Swapping residues in a minibinder against the major tail protein

The target is the major tail protein: MKDYTYTIEVKGKTKKKTVLTFFYKGEKFGTRTSTKPPEAFEAYAVVEEPGQAPGILAVGKIKTCEQNTREMNNFYSRTGRQEKAFTILLK

The starting binder is: SLKELFKEANEDGSLVSALKKVAKKKGVSVEDLEKIALDFAEKYKNLSTEDFEKEAEKLIKSNKKFSKAELLAILSFAYNLYLFGGSSERRRRQ

In silico complex, binder last:
């Protein structure tokens, strides 16, 4: 999705943490912090709803994000909710 | 603390798979746990995010049916639903 961007930063001197920040159309909508190095992150999943800012469903390995996306879309469909989830690759 | 746990990167699991593990351990259906999460999110839909988290912490301290880890799985699902669904942007702004 060309409207989604992100940054990845390593912060800290002794206990380094990876901080991911996510933007939709230039506006920050989520942040995540992990002790894993930046190379551990391959994708993220977002939740969209019409007329709403998106949110972060998951961030990490491609398979984990795709599993979350599939399972939550199943939940949204079964319960009649309007949310839809998508997986986006980190480059 | 609890706020940080809800925002921590989900690197090795999914919201539903975490519920499946609790369901198996407790001998209940995943749908029962999803309902608990939905009911919690609906009950507190009008709270600010900070107050929602305070109610989640109260449940963790008072609930005797589930362990803290099990409640965190349920409440992570609830928090996701609280942030989205219907007019959820208004809730996130409050």

Every structure and every effect on binding described here comes from a computer model's prediction, not from a measurement.

Round 1. Q: The binder's N10, in helix 1, rests against the target's A58. What does the swap N10S do? A: By the model, binding is about as likely as before, so the starting sequence remains the working design. The backbone of S10 hydrogen-bonds to that of the target's V59, while contacts with the target's F41, E49 and A53 drop away elsewhere. The gain and losses may cancel.

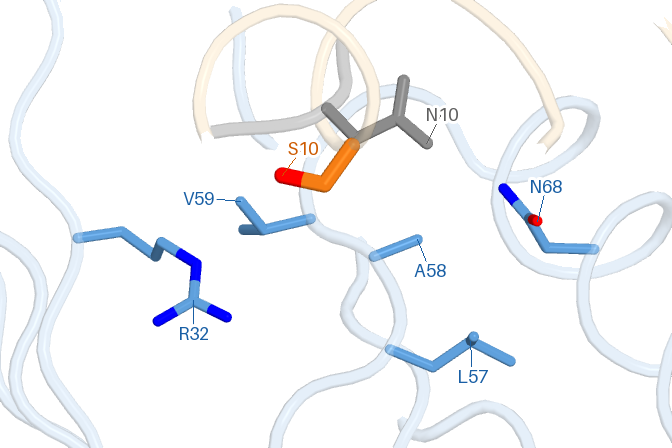
N10S beside target R32, L57, A58, V59 and N68, with the old side chain gray, the new one orange and target residues blue. The close-ups each come from a single predicted structure, whose polar contacts are dashed; the text goes by what most predictions agree on, which may be fewer bonds.

Round 2. Q: Also in helix 1, the binder's E8 only grazes the target's R32 and T33. How does E8D fare? A: It is expected to make little difference and is not kept. D8 has no lasting contact with the target, and the longer glutamate probably contributes little to begin with.

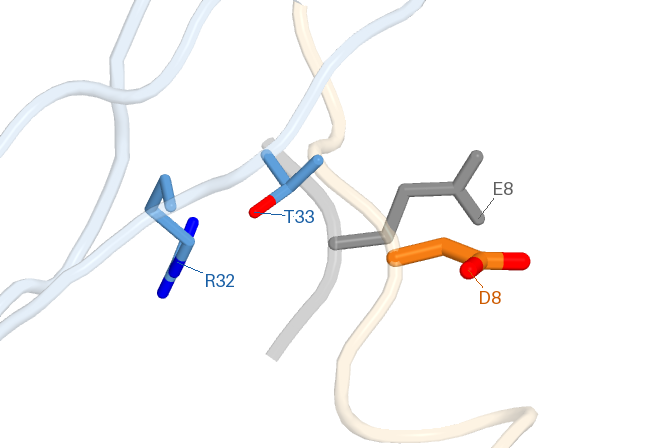
E8D with target R32 and T33.

Round 3. Q: The binder's L15, in helix 2, nestles against the target's L57 and M72, and its backbone hydrogen-bonds to the target's N68. What follows from L15T? A: This swap is expected to hurt, so leucine stays. T15 merely brushes the target's L57 and N68, and the binder's E11 and S14 lose some packing too. Threonine, shorter and partly polar, seems unable to fill this hydrophobic spot.

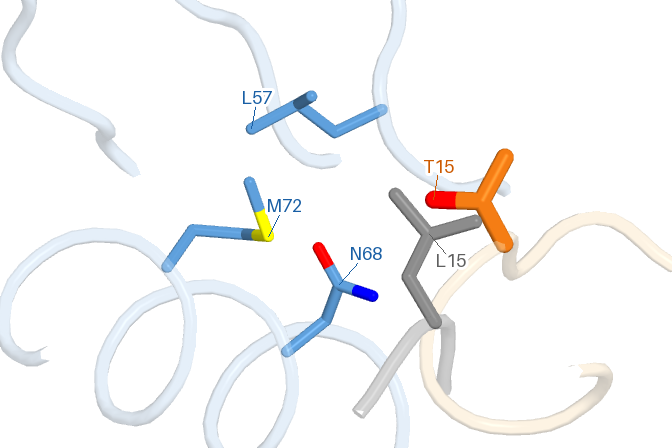
L15T with target L57, N68 and M72.

Round 4. Q: In helix 5, the binder's F77 lies against the target's M72 and F75. What happens when F77Y adds a hydroxyl to the ring? A: The design is far less likely to bind, by the model, and is discarded. It cannot be placed reliably on the target, so there are no new contacts to interpret. One possibility is that this greasy patch has neither room nor a hydrogen-bond partner for the hydroxyl.

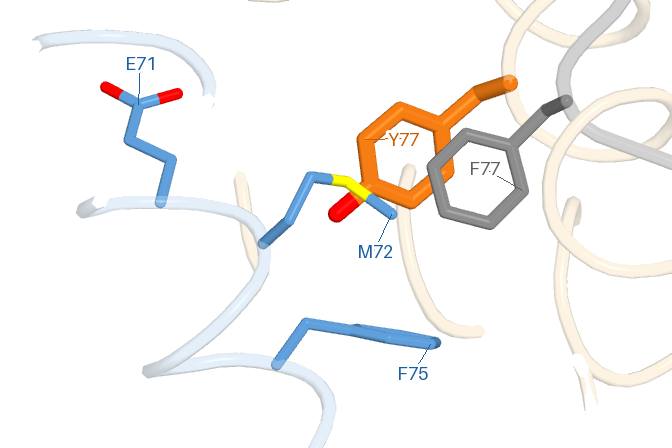
F77Y with target E71, M72 and F75.

Round 5. Q: The binder's K20, in helix 2, forms a salt bridge with the target's E71. What comes of reversing the charge with K20E? A: Predicted binding hardly moves, and the working design keeps lysine. E20 sits near the like-charged E71, but new hydrogen bonds appear elsewhere, to the target's R32, T33 and Q52. These may compensate, or the bridge may be worth little, as is common when water can reach the charges.

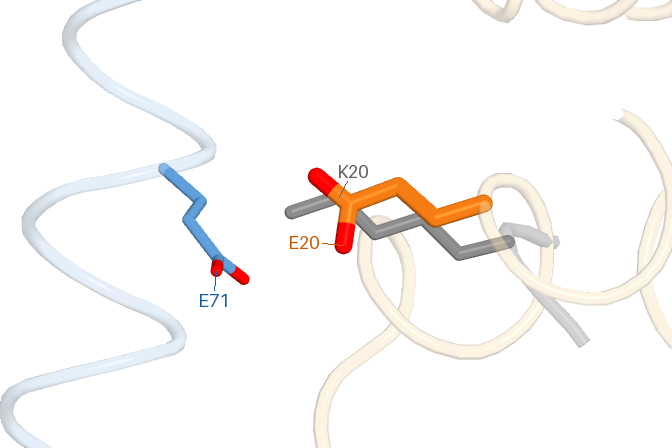
K20E with target E71.

Round 6. Q: The binder's K7, in helix 1, hydrogen-bonds through its backbone to the target's R32. How does the design respond to K7Y? A: It is more likely to bind, by the model, and K7Y enters the working design. Y7 leans on R32, and the binder's N10 gains hydrogen bonds to the target's N68 and L57 backbone, although the binder's G13 and R92 each lose a hydrogen bond. An aromatic ring offers arginine a broad face without lysine's positive charge, which may explain the benefit.

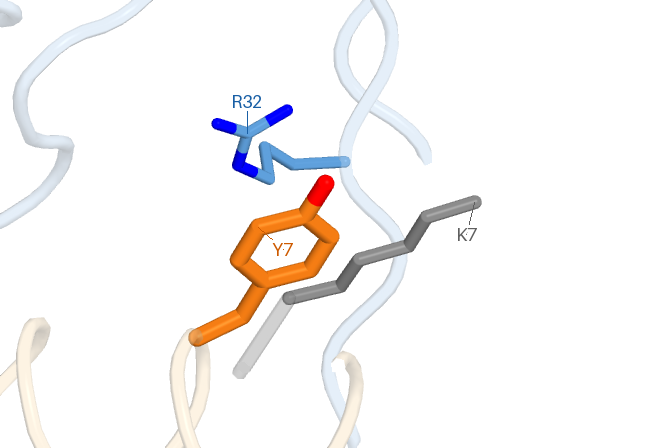
K7Y with target R32, the old binder overlaid on the new pose.

Round 7. Q: With Y7 in place, the binder's N10 bonds to the target's N68 and L57 backbone. What does N10S do in this setting? A: It is expected neither to help nor to hurt, and asparagine stays. S10 still bonds to the L57 backbone, reaches N68 through its own backbone and touches the target's A58, while the binder's E11 loses its links to the target's S34 and K36. Either small polar residue appears adequate here.

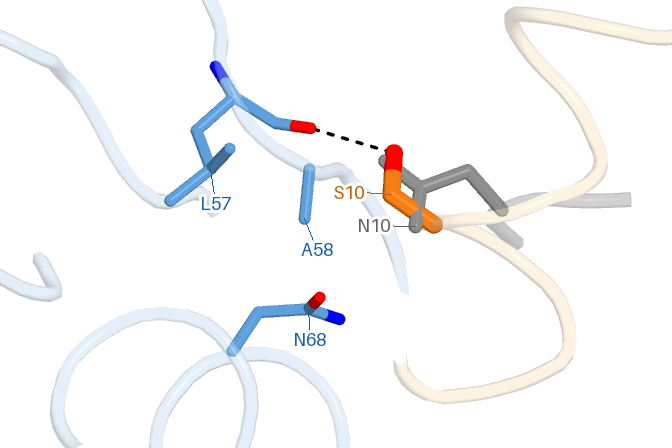
N10S with target L57, A58 and N68.

Round 8. Q: The binder's L59, in helix 4, makes no regular contact with the target. What is the effect of L59F? A: The modelled chance of binding stays about level, and the swap is left out. F59 does not engage the target either, which is presumably why.

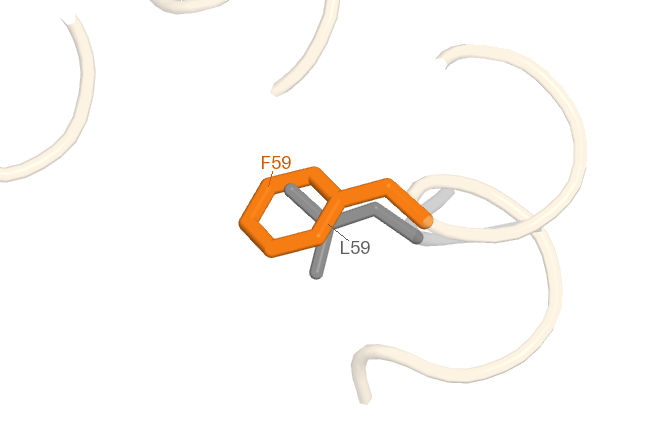
L59F, with no target residue near enough to draw.

Round 9. Q: In helix 2, the binder's V16 sits against the target's E71. What about V16T, which trades a methyl for a hydroxyl? A: Little change in binding is expected, so valine remains. T16 meets E71 just as valine does, and the binder's Q94 picks up a contact with the target's G55. The shared branched shape may count for more than polarity.

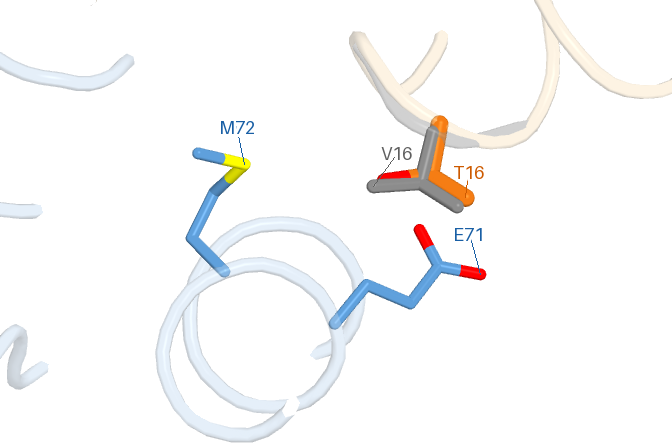
V16T with target E71 and M72.

Round 10. Q: From a loop, the binder's F84 covers the target's V47 and G55. Where does F84R leave the design? A: It is about as likely to bind, by the model, and the working design is unchanged. R84 holds on to V47 but not G55, and the binder's G13 regains its backbone hydrogen bond to the target's N68. Arginine's long stem and flat tip may partly stand in for the ring.

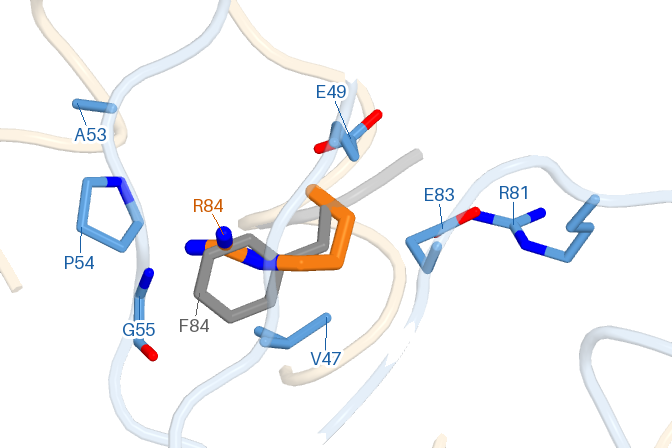
F84R among target residues including V47, E49, G55 and E83.

Round 11. Q: The binder's E31, in helix 3, just reaches the target's R78. What results from trimming it with E31A? A: The prediction is essentially unchanged, and the swap is not adopted. A31 has no stable contact with the target, suggesting that the glutamate's glancing approach to R78 adds little despite their opposite charges.

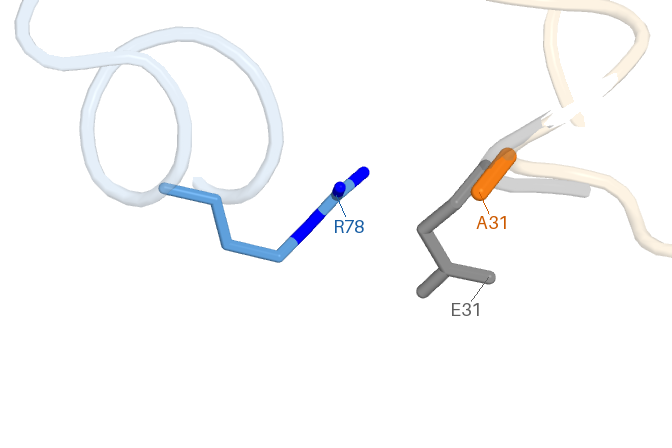
E31A with target R78.

Round 12. Q: The binder's F77 still presses on the target's M72 and F75. How does a different ring, F77H, fare? A: It is expected to hurt badly, so phenylalanine stays. The model finds no dependable arrangement for the complex. Histidine is smaller than phenylalanine and tyrosine is larger, but both are more polar, so a need for a nonpolar side chain fits the two results better than crowding alone.

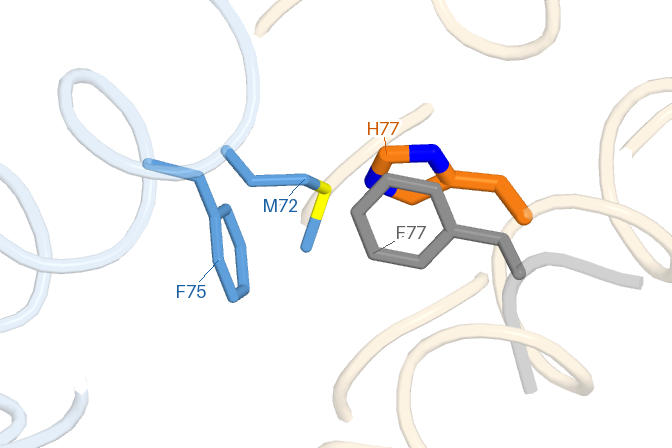
F77H with target M72 and F75.

Round 13. Q: Back in the loop, the binder's F84 lies over the target's V47 and G55. What does F84K bring? A: By the model, the design is less likely to bind, and it is set aside. K84 touches V47 and hydrogen-bonds to the backbone of the target's A53. Since arginine is tolerated, positive charge alone is an unlikely cause. Lysine may miss the flat surface that phenylalanine and arginine share, though the contacts do not settle this.

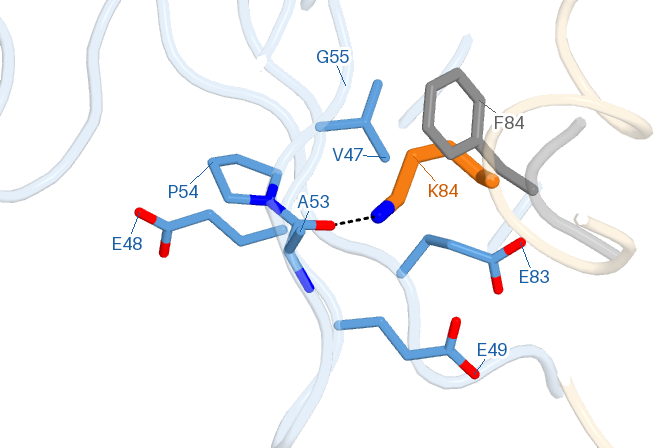
F84K among target residues including V47, A53, G55 and E83.

Round 14. Q: In the working design, L15 contacts the target's M72 and bonds through its backbone to the target's N68. What happens with L15F? A: No real shift in binding is predicted, and leucine is retained. F15 keeps both contacts and also reaches the target's L57, while the binder's N10 loses its hydrogen bonds and its K20 the salt bridge. Taken with L15T, this suggests that the site needs hydrophobic bulk but accepts more than one shape.

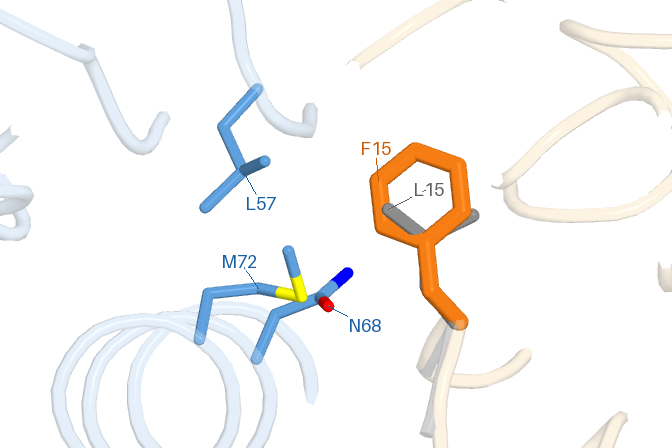
L15F with target L57, N68 and M72.

Round 15. Q: The binder's G13, in the loop between helices 1 and 2, skims the target's T64 and N68. What does G13I do? A: The swap is expected to help, and it joins K7Y in the working design. I13 still only skims the same residues, so the contacts do not explain the gain. Replacing flexible glycine might steady the loop, but that is conjecture.

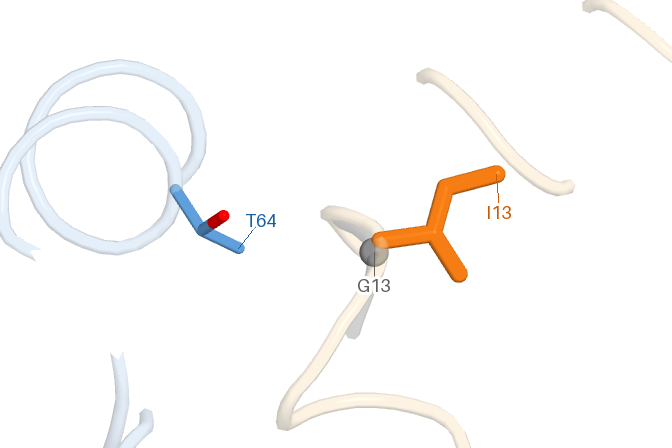
G13I with target T64.

Round 16. Q: The binder's E11, in helix 1, meets the target through a hydrogen bond to S34, a salt bridge to K36 and packing against F41. How does E11D turn out? A: Binding becomes less likely, by the model, so glutamate stays. D11 keeps only the salt bridge, and the binder's G86 loses its backbone bond to the target's E49. With the charge unchanged, the missing methylene is the probable cause: aspartate seems too short to reach all of glutamate's partners.

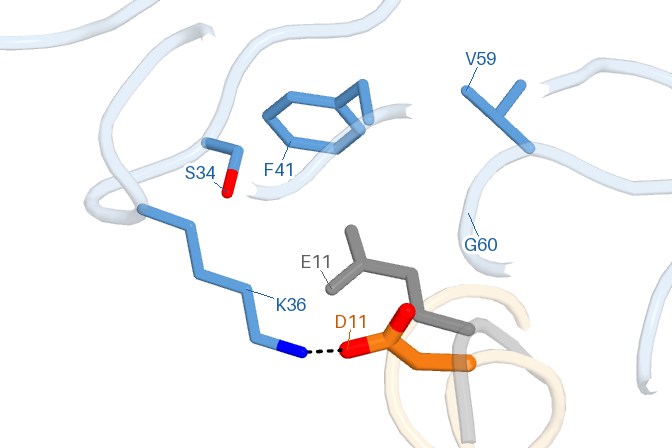
E11D with target S34, K36, F41, V59 and G60.

Round 17. Q: The binder's loop residue S14 tucks against the target's Q67 and N68 and hydrogen-bonds to its E71. What comes of S14T? A: The expected effect is neutral, and serine remains. T14 makes the same contacts, presumably because it keeps the hydroxyl. The binder's K20 loses its salt bridge to E71, again suggesting that this bridge is dispensable.

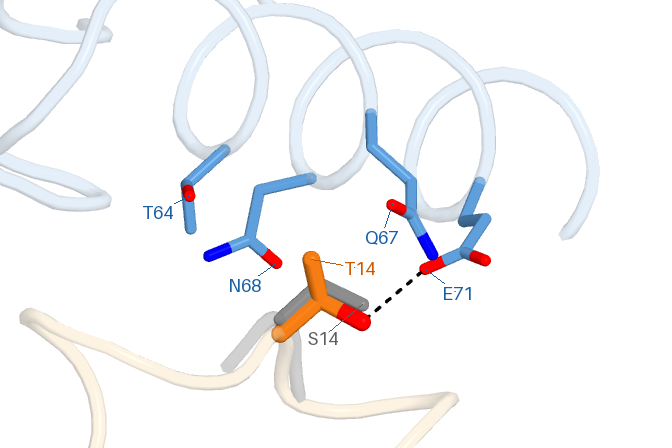
S14T with target T64, Q67, N68 and E71.

Round 18. Q: In helix 3, the binder's E34 lies along the target's F75 and forms a salt bridge with its R78. What is the effect of E34V? A: By the model, this design is much less likely to bind, and it is dropped. V34 still touches F75, but the salt bridge is gone and the binder sits differently on the target. The charge pair may help set the binder's orientation, though valine's short, branched shape and poorer fit to helices could also matter.

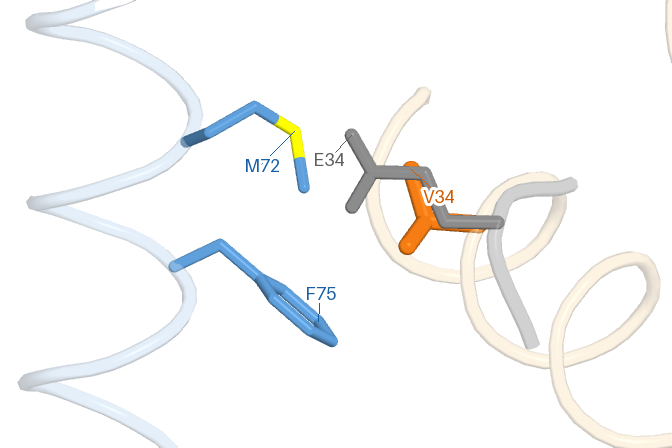
E34V with target M72 and F75, the old binder overlaid on the new pose.

The best design overall carries K7Y+G13I and is far more likely to bind than the starting binder, by the model: SLKELFYEANEDISLVSALKKVAKKKGVSVEDLEKIALDFAEKYKNLSTEDFEKEAEKLIKSNKKFSKAELLAILSFAYNLYLFGGSSERRRRQ

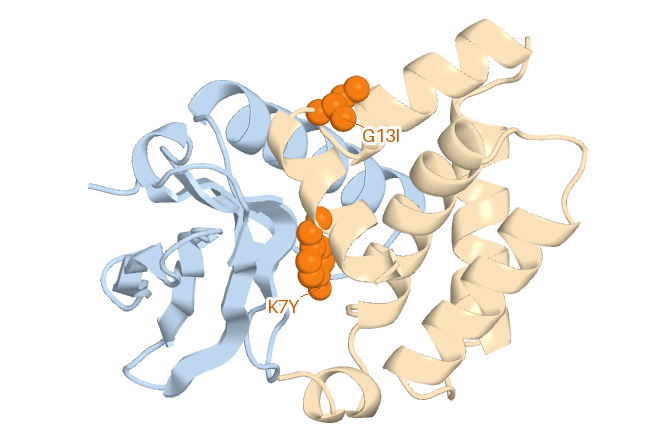
The whole final complex, with the target pale blue, the binder pale orange and the side chains changed by K7Y+G13I as orange spheres.

What does this target want from a binder? The predictions favor nonpolar side chains against the target's M72 and F75. That means phenylalanine at binder position 77, where more polar rings are very costly, and leucine or phenylalanine rather than threonine at 15. The binder's L38 and L81 also cover F75, though no swap tests them.

Around this patch, the predictions favor glutamate at binder position 34, paired with the target's R78, and at 11, where it spans the target's S34, K36 and F41. They prefer tyrosine to lysine at binder position 7, against the target's R32, and isoleucine to glycine at 13, for reasons that remain unclear. Over the target's V47, binder position 84 accepts phenylalanine or arginine.

Binder positions 8, 10, 14, 16, 20, 31 and 59 tolerate the swaps tried. The changes to avoid, by the model, are a polar ring at 77, valine at 34, threonine at 15, a shorter acid at 11 and lysine at 84.